The binder covers a largely hydrophobic helix face near the C-terminus of its target, a STAS/SEC14 domain-containing protein, and reaches a charged patch of strand and loop beside it.

Target sequence: MSLHELPFAKIIILREDIAEVMINDGVEMDVNMVGQYHDFLLSHLRAPFSLLVNKVNSYTYNFDAQQKLATLKEINVMAVVAYNRATILSTETLASYPRDERWNLKVFLNRSDAMAWLLSKQGVCSIASAYARLTGQQDTR

The starting design is a helical minibinder of 64 residues: NLSPNQRRRREFVEVMKEEDEAFDEAEFMDEIERETKGKSPAEQRAIDIRIIRKYFERTMRALQ

Structure prediction before any mutation:
């Protein structure tokens, strides 16, 4: 477990394939920030990985950032922790927009439930990934 | 220093212990040892994959 700070966010590496993300209060995320965020995830986590998006602060995304956010194929699932009705509604609304790729996202009212769900979903992913690697054609001679 | 077959077994056990509370390492390793006794490394690889598949499928059924 290690804490990292970006200019606009705090990210905790909880394990090799799970991170907790907290965007700083008052931030308006743009495409450059999304890019920095994605680059950080790819360089610090083993794919496929899952994210606990902990919305303790109030922040926004501009339109272009919303379109790019969470488009990494390396992301397994996202658990979002929302602490008030406005955050729940805005997150569910954003998740409901039609996209070429559907988000594997679920919203929770507390961190404990979100973490339990996330651990279960990443566990399935980790087992499936290991099985494919250990029984596939990666055994070169 | 572990052989390729030993590394595969260890890696599978490590993942299953971390992710599946019901995984029985002793049961798995006893079966591996019993089935691979006296076998060549190539035969052991094939046996290991078959047994790994069995435990993987059991776990995936339980998670559904």
């Amino acid at each position: 477990m290690s804490l990292h700070e970006l200019p606009f966010a705090k990210i905790i590496i909880l394990r090799e394939d799970i991170a907790e993300v907290m965007i700083n209060d008052g931030v308006e995320m743009d495409v450059n920030m999304v890019g920095q965020y994605h680059d950080f995830l790819l360089s610090h986590l083993r794919a496929p990985f899952s994210l606990l998006v902990n919305k303790v602060n109030s922040y926004t995304y501009n339109f272009d950032a919303q379109q790019k956010l969470a488009t990494l194929k390396e992301i397994n699932v996202m658990a979002v922790v929302a602490y008030n009705r406005a955050t729940i509604l805005s997150t569910e609304t954003l998740a409901s927009y039609p996209r070429d790729e559907r988000w594997n996202l679920k919203v929770f009212l507390n961190r404990s439930d979100a973490m339990a769900w996330l651990l279960s979903k990443q566990g399935v992913c980790s087992i499936a990934s290991a099985y494919a690697r250990l029984t596939g054609q990666q055994d070169t001679r | 220093n572990l052989s390729p077959n030993q590394r595969r077994r260890r890696e599978f056990v490590e993942v299953m212990k971390e992710e599946d509370e019901a995984f029985d390492e002793a049961e798995f390793m006893d079966e591996i040892e019993r089935e691979t006794k006296g076998k060549s490394p190539a035969e052991q690889r094939a046996i290991d994959i078959r047994i790994i598949r069995k435990y993987f499928e059991r776990t995936m059924r339980a998670l559904q």

Its first and third helices lie against target Val124, Ile127, Ala130, Tyr131 and Leu134, while its glutamates pair with target Arg15 and Arg133. All structures and binding effects here are computed, and none has been checked by experiment. Each mutant is made from, and compared with, the parent sequence, meaning the best design so far.

## Mutant 1

Changing arginine 8 to histidine and arginine 53 to aspartate is predicted to weaken binding greatly. In the parent, Arg8 touches target Leu134 and Arg53 hydrogen-bonds to target Tyr131. Shorter side chains may not reach those partners, but the mutant has no reliable bound structure to confirm this.

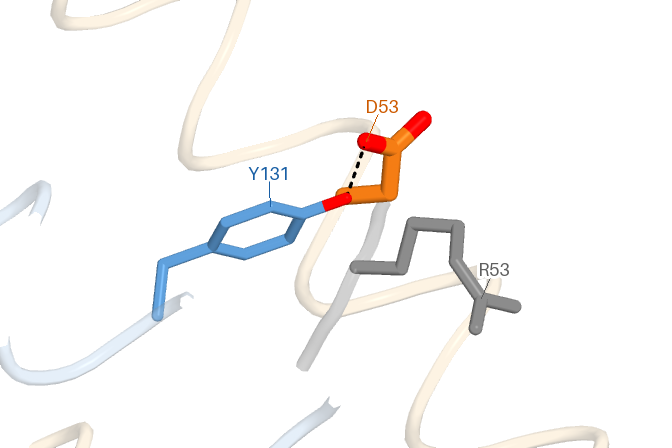
Arginine 53 to aspartate beside target Tyr131, with the old side chain gray, the new one orange and the target blue. These views use one predicted model apiece and draw its polar contacts as dashes; the text goes by what most predictions agree on, which may be fewer bonds.

## Mutant 2

With glutamate 11 to lysine and methionine 16 to arginine, predicted affinity falls sharply. Binder Glu11 normally pairs with target Arg133, and Met16 rests on target Ile127. The mutant's placement is uncertain, though putting a charge against that hydrophobic isoleucine is a plausible cost.

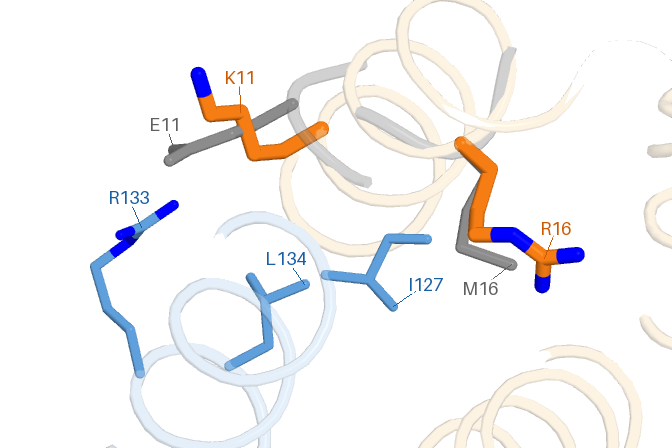
Glutamate 11 to lysine and methionine 16 to arginine, with target Ile127, Arg133 and Leu134.

## Mutant 3

Changing glutamate 19 to tyrosine and phenylalanine 56 to tyrosine is predicted to strengthen binding. Binder Glu19 forms a salt bridge with target Arg15 but sits near the like charge of Asp17. Tyr19 instead hydrogen-bonds to that aspartate and extends the packing to target Ile18 and Gln122. Binder position 56 keeps the same neighbors, so Tyr19 is the likelier contributor, though it is not isolated. Both substitutions carry forward.

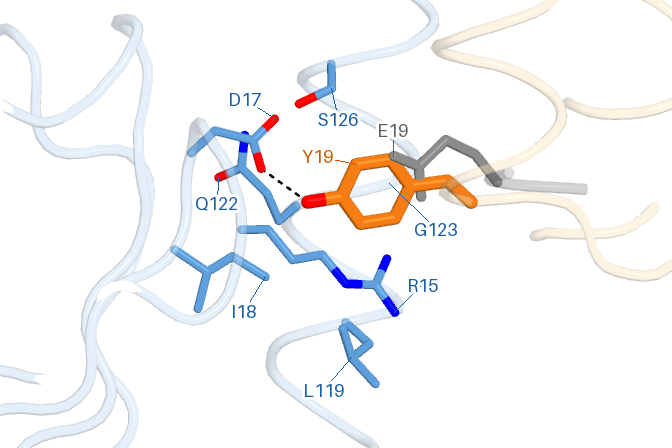
Glutamate 19 to tyrosine among target Arg15, Asp17, Ile18 and Gln122.

## Mutant 4

Glutamate 14 to lysine, methionine 16 to valine, proline 41 to lysine and isoleucine 52 to alanine together raise predicted affinity. Binder Lys14 gains a salt bridge to target Glu16, albeit near target Arg46. Val16 still meets target Ile127, and Lys41 makes no lasting contact.

Binder Ala52 touches target Leu134 as well as Tyr131, Phe12 gains target Ala130 and Tyr131, and Arg45 hydrogen-bonds to the target backbone at Leu134. Smaller side chains may let the helices settle closer. All four substitutions join the parent sequence.

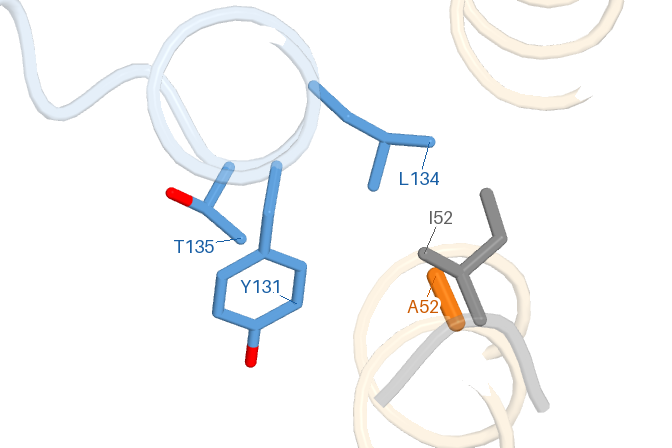
Isoleucine 52 to alanine, with target Tyr131, Leu134 and Thr135.

## Mutant 5

Changing glutamate 11 to tyrosine and phenylalanine 12 to serine is predicted to weaken binding severely, and no dependable complex emerges. The parent's Phe12 covers target Ala130, Tyr131 and Leu134, a job that small, polar serine probably cannot do. Tyr11 also cannot keep the salt bridge to target Arg133.

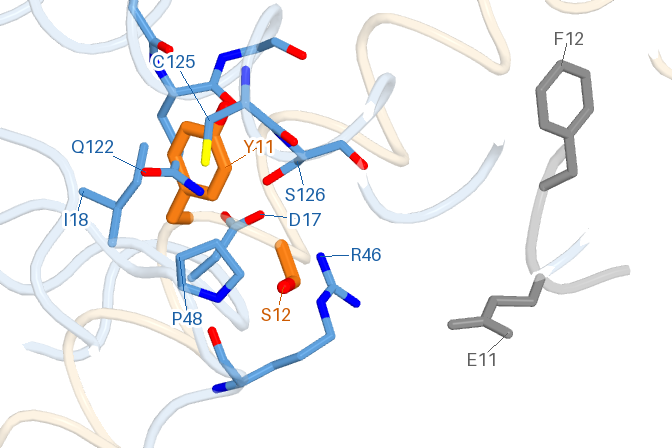
Phenylalanine 12 to serine and glutamate 11 to tyrosine, overlaid on the parent's pose, with target residues including Asp17, Arg46 and Ser126.

## Mutant 6

With valine 15 to leucine and tyrosine 56 to glutamine, predicted affinity falls. Binder Leu15 keeps target Ala130 but loses Ser126 and Ile127, while Gln56 keeps target Tyr131 but loses Ile127 and Ala128. Thinner packing around that central isoleucine may explain the decline.

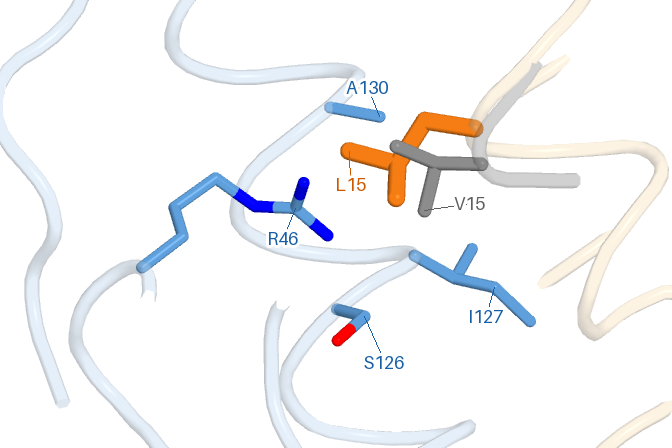
Valine 15 to leucine, with target Ser126, Ile127 and Ala130.

## Mutant 7

Changing tyrosine 19 to glutamate and tyrosine 56 to isoleucine is predicted to weaken binding. Binder Glu19 regains its salt bridge to target Arg15, but again faces Asp17 with a like charge in place of a hydrogen bond, apparently a poor trade. Binder Glu18 also loses its backbone hydrogen bond with target Arg15, and Ile56 misses target Ala128.

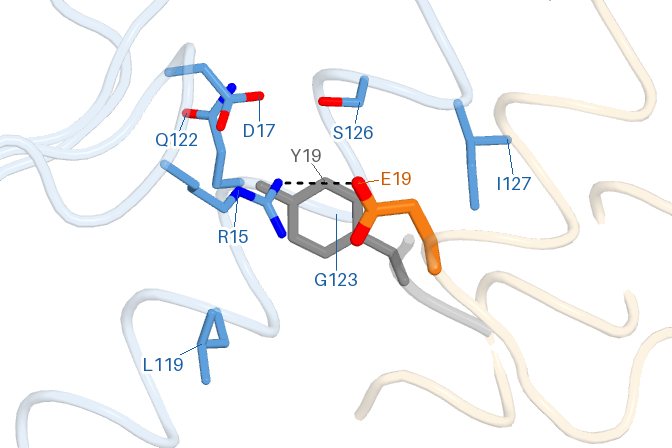
Tyrosine 19 to glutamate, with target Arg15, Asp17 and Gly123.

## Mutant 8

Combining valine 16 to leucine, glutamate 18 to valine, tyrosine 19 to tryptophan and tyrosine 56 to aspartate lowers predicted affinity steeply. These remove binder Glu18's salt bridge to target Arg46 and Tyr19's hydroxyl, and put a charge where the parent meets target Ile127. Without a trustworthy pose, their contributions remain unclear.

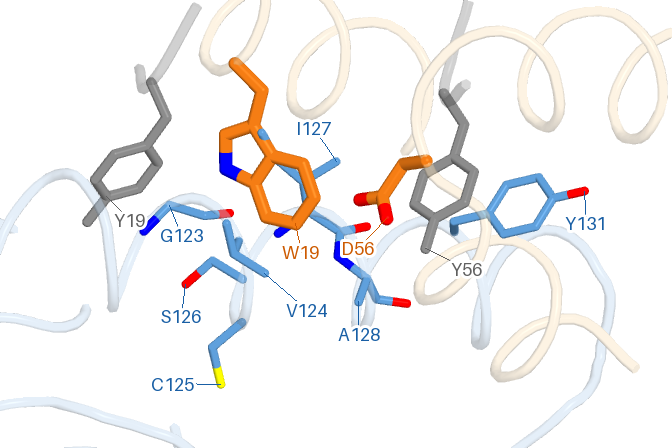
Tyrosine 19 to tryptophan and tyrosine 56 to aspartate on the parent's pose, with target Gly123, Ile127 and Tyr131.

## Mutant 9

Arginine 8 to tyrosine, tyrosine 19 to aspartate, arginine 53 to alanine and tyrosine 56 to leucine are together predicted to weaken binding greatly. The binder cannot be placed with confidence. Its Asp19 might repel target Asp17, and the smaller Ala53 and Leu56 might leave target Tyr131 less covered.

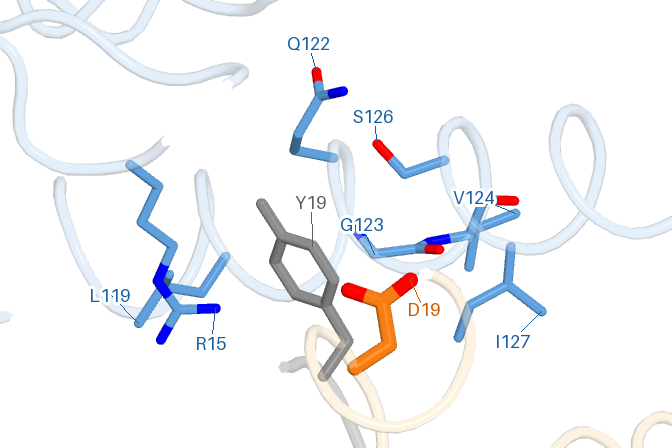
Tyrosine 19 to aspartate on the parent's pose, with target Arg15, Gln122 and Gly123.

## Mutant 10

With tyrosine 19 to phenylalanine and methionine 60 to isoleucine, predicted affinity falls sharply, leaving no well-defined complex. Phenylalanine keeps the ring but lacks the hydroxyl to bond with target Asp17. Branched isoleucine may also fit target Val124 less well than flexible methionine.

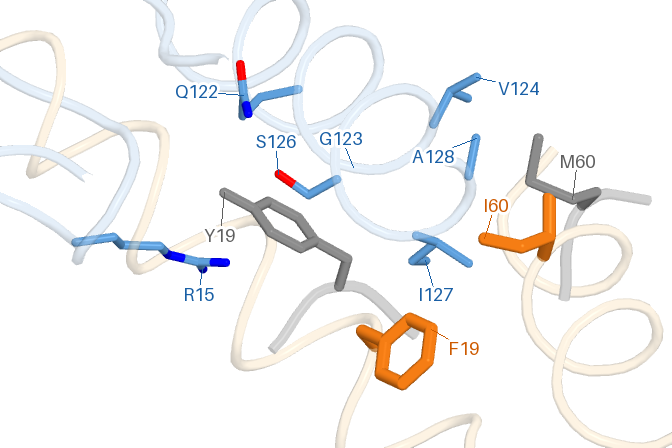
Tyrosine 19 to phenylalanine and methionine 60 to isoleucine on the parent's pose, with target Arg15, Gly123 and Val124.

## Mutant 11

Changing phenylalanine 12 to glycine and glutamate 18 to tyrosine brings a large fall in predicted affinity. The bound arrangement is unresolved, but glycine removes the ring lying against target Tyr131 and may loosen the binder's first helix. Tyrosine cannot replace the charge pairing with target Arg46.

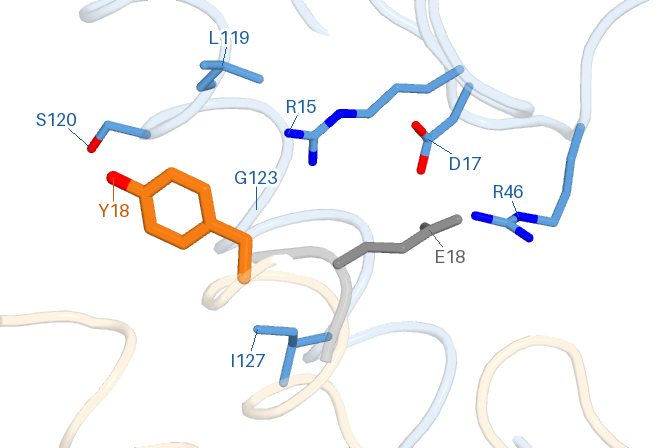
Glutamate 18 to tyrosine on the parent's pose, with target Arg15, Asp17 and Arg46.

## Mutant 12

Phenylalanine 12 to methionine with glutamate 18 to valine is predicted to weaken binding drastically, again without a reliable pose. Methionine is hydrophobic, so the flat shape of binder Phe12 may matter. Losing the salt bridge to target Arg46 could equally be responsible.

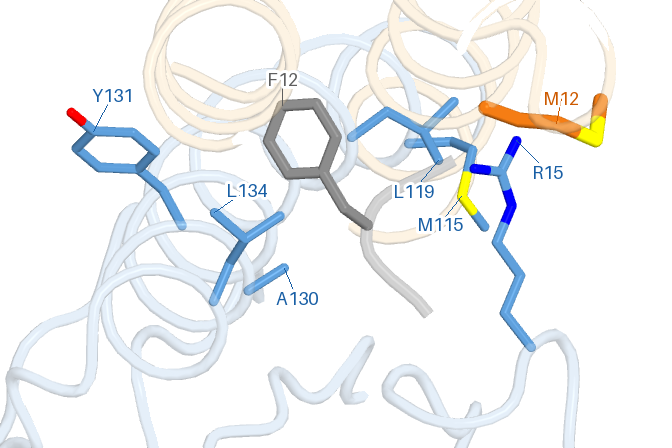
Phenylalanine 12 to methionine on the parent's pose, with target Ala130, Tyr131 and Leu134.

## Mutant 13

With glutamate 11 to arginine and valine 15 to isoleucine, predicted affinity is essentially unchanged. Binder Arg11 lies against target Arg133 despite their like charges, suggesting that the old salt bridge is dispensable. Ile15, beta-branched like valine, keeps target Ser126, Ile127 and Ala130 and adds Arg46. The effects could also cancel. The parent sequence stays.

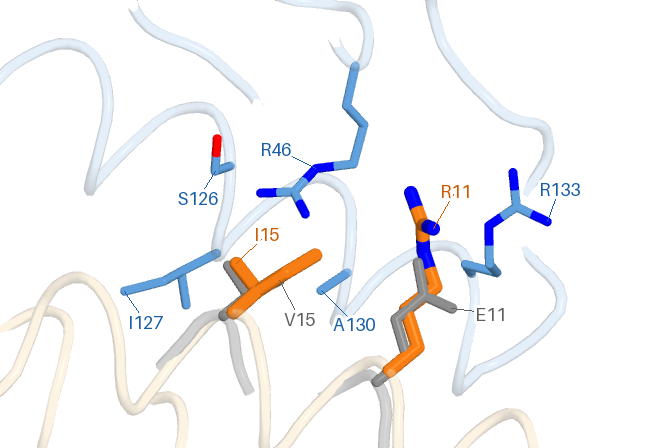
Valine 15 to isoleucine and glutamate 11 to arginine, with target Arg46, Ile127 and Arg133.

## Mutant 14

Changing tyrosine 19 to phenylalanine and aspartate 48 to glutamate is predicted to weaken binding greatly, and no convincing complex forms. Binder Asp48 only grazes target Leu134, and its replacement is conservative. Taken with mutant 10, this points toward Tyr19's hydroxyl, perhaps because a bare ring suits the polar surroundings of target Asp17 poorly.

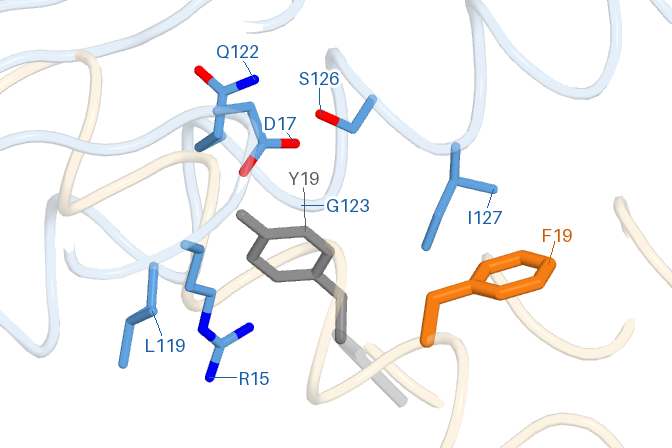
Tyrosine 19 to phenylalanine on the parent's pose, with target Arg15, Asp17 and Gln122.

## Mutant 15

With methionine 29 to glutamate and tyrosine 56 to alanine, predicted affinity rises. Binder Ala56 only brushes target Ile127 and Tyr131, but Ile49 gains target Tyr131, Met60 gains target Ala128 and Gln64 gains target Val124. Removing the ring may let the third helix reseat, although binder Phe12 and Tyr19 lose some packing. Position 29 has no stable target contact before or after, so contacts cannot explain any part it plays. Both substitutions are kept.

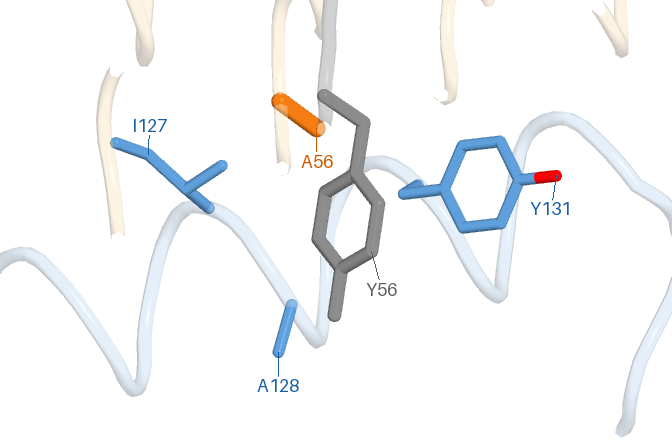
Tyrosine 56 to alanine, with target Ile127, Ala128 and Tyr131.

## Mutant 16

Valine 15 to methionine, arginine 53 to tyrosine, methionine 60 to leucine and leucine 63 to asparagine together lower predicted affinity sharply. Binder Met15 loses target Ser126 and Ile127, while Leu60 trades target Val124 and Ile127 for Tyr131, which binder Tyr53 still touches. Asn63 loses a backbone hydrogen bond with target Ser120 and scarcely reaches Val124. Binder Glu18's salt bridge also disappears, so the cost is probably spread across both helices.

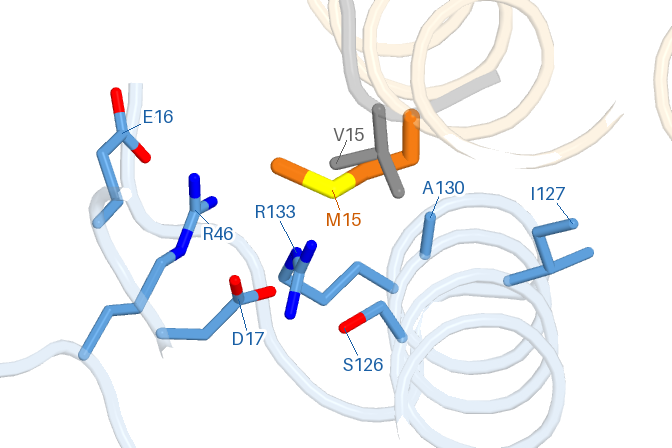
Valine 15 to methionine, with target Ser126, Ile127 and Ala130.

## What this target wants

The best design is mutant 15, predicted to bind far more strongly than the start: NLSPNQRRRREFVKVVKEYDEAFDEAEFEDEIERETKGKSKAEQRAIDIRIARKYAERTMRALQ

It carries Lys14, Val16, Tyr19, Glu29, Lys41, Ala52 and Ala56.

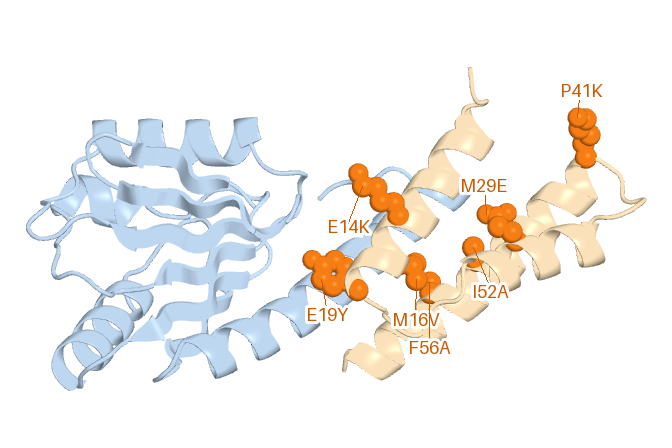
The final complex, with the target pale blue, the binder pale orange and side chains that differ from the start as orange spheres.

Every mutant combines substitutions, so preferences at single positions are inferences. On the binder's first helix, the predictions favor aromatic Phe12 against target Ala130 and Tyr131, and compact, beta-branched residues at 15 and 16 against target Ile127. At the charged patch they favor Tyr19 hydrogen-bonding to target Asp17, Glu18 pairing with target Arg46 and Lys14 pairing with target Glu16.

On the third helix, they favor alanines at 52 and 56, with longer side chains providing the cover: Ile49 and Arg53 on target Tyr131, and Met60 and Leu63 on target Val124. They disfavor designs that replace binder Phe12, Glu18 or Arg53, strip the hydroxyl from Tyr19, or place charge against the hydrophobic center at target Ile127.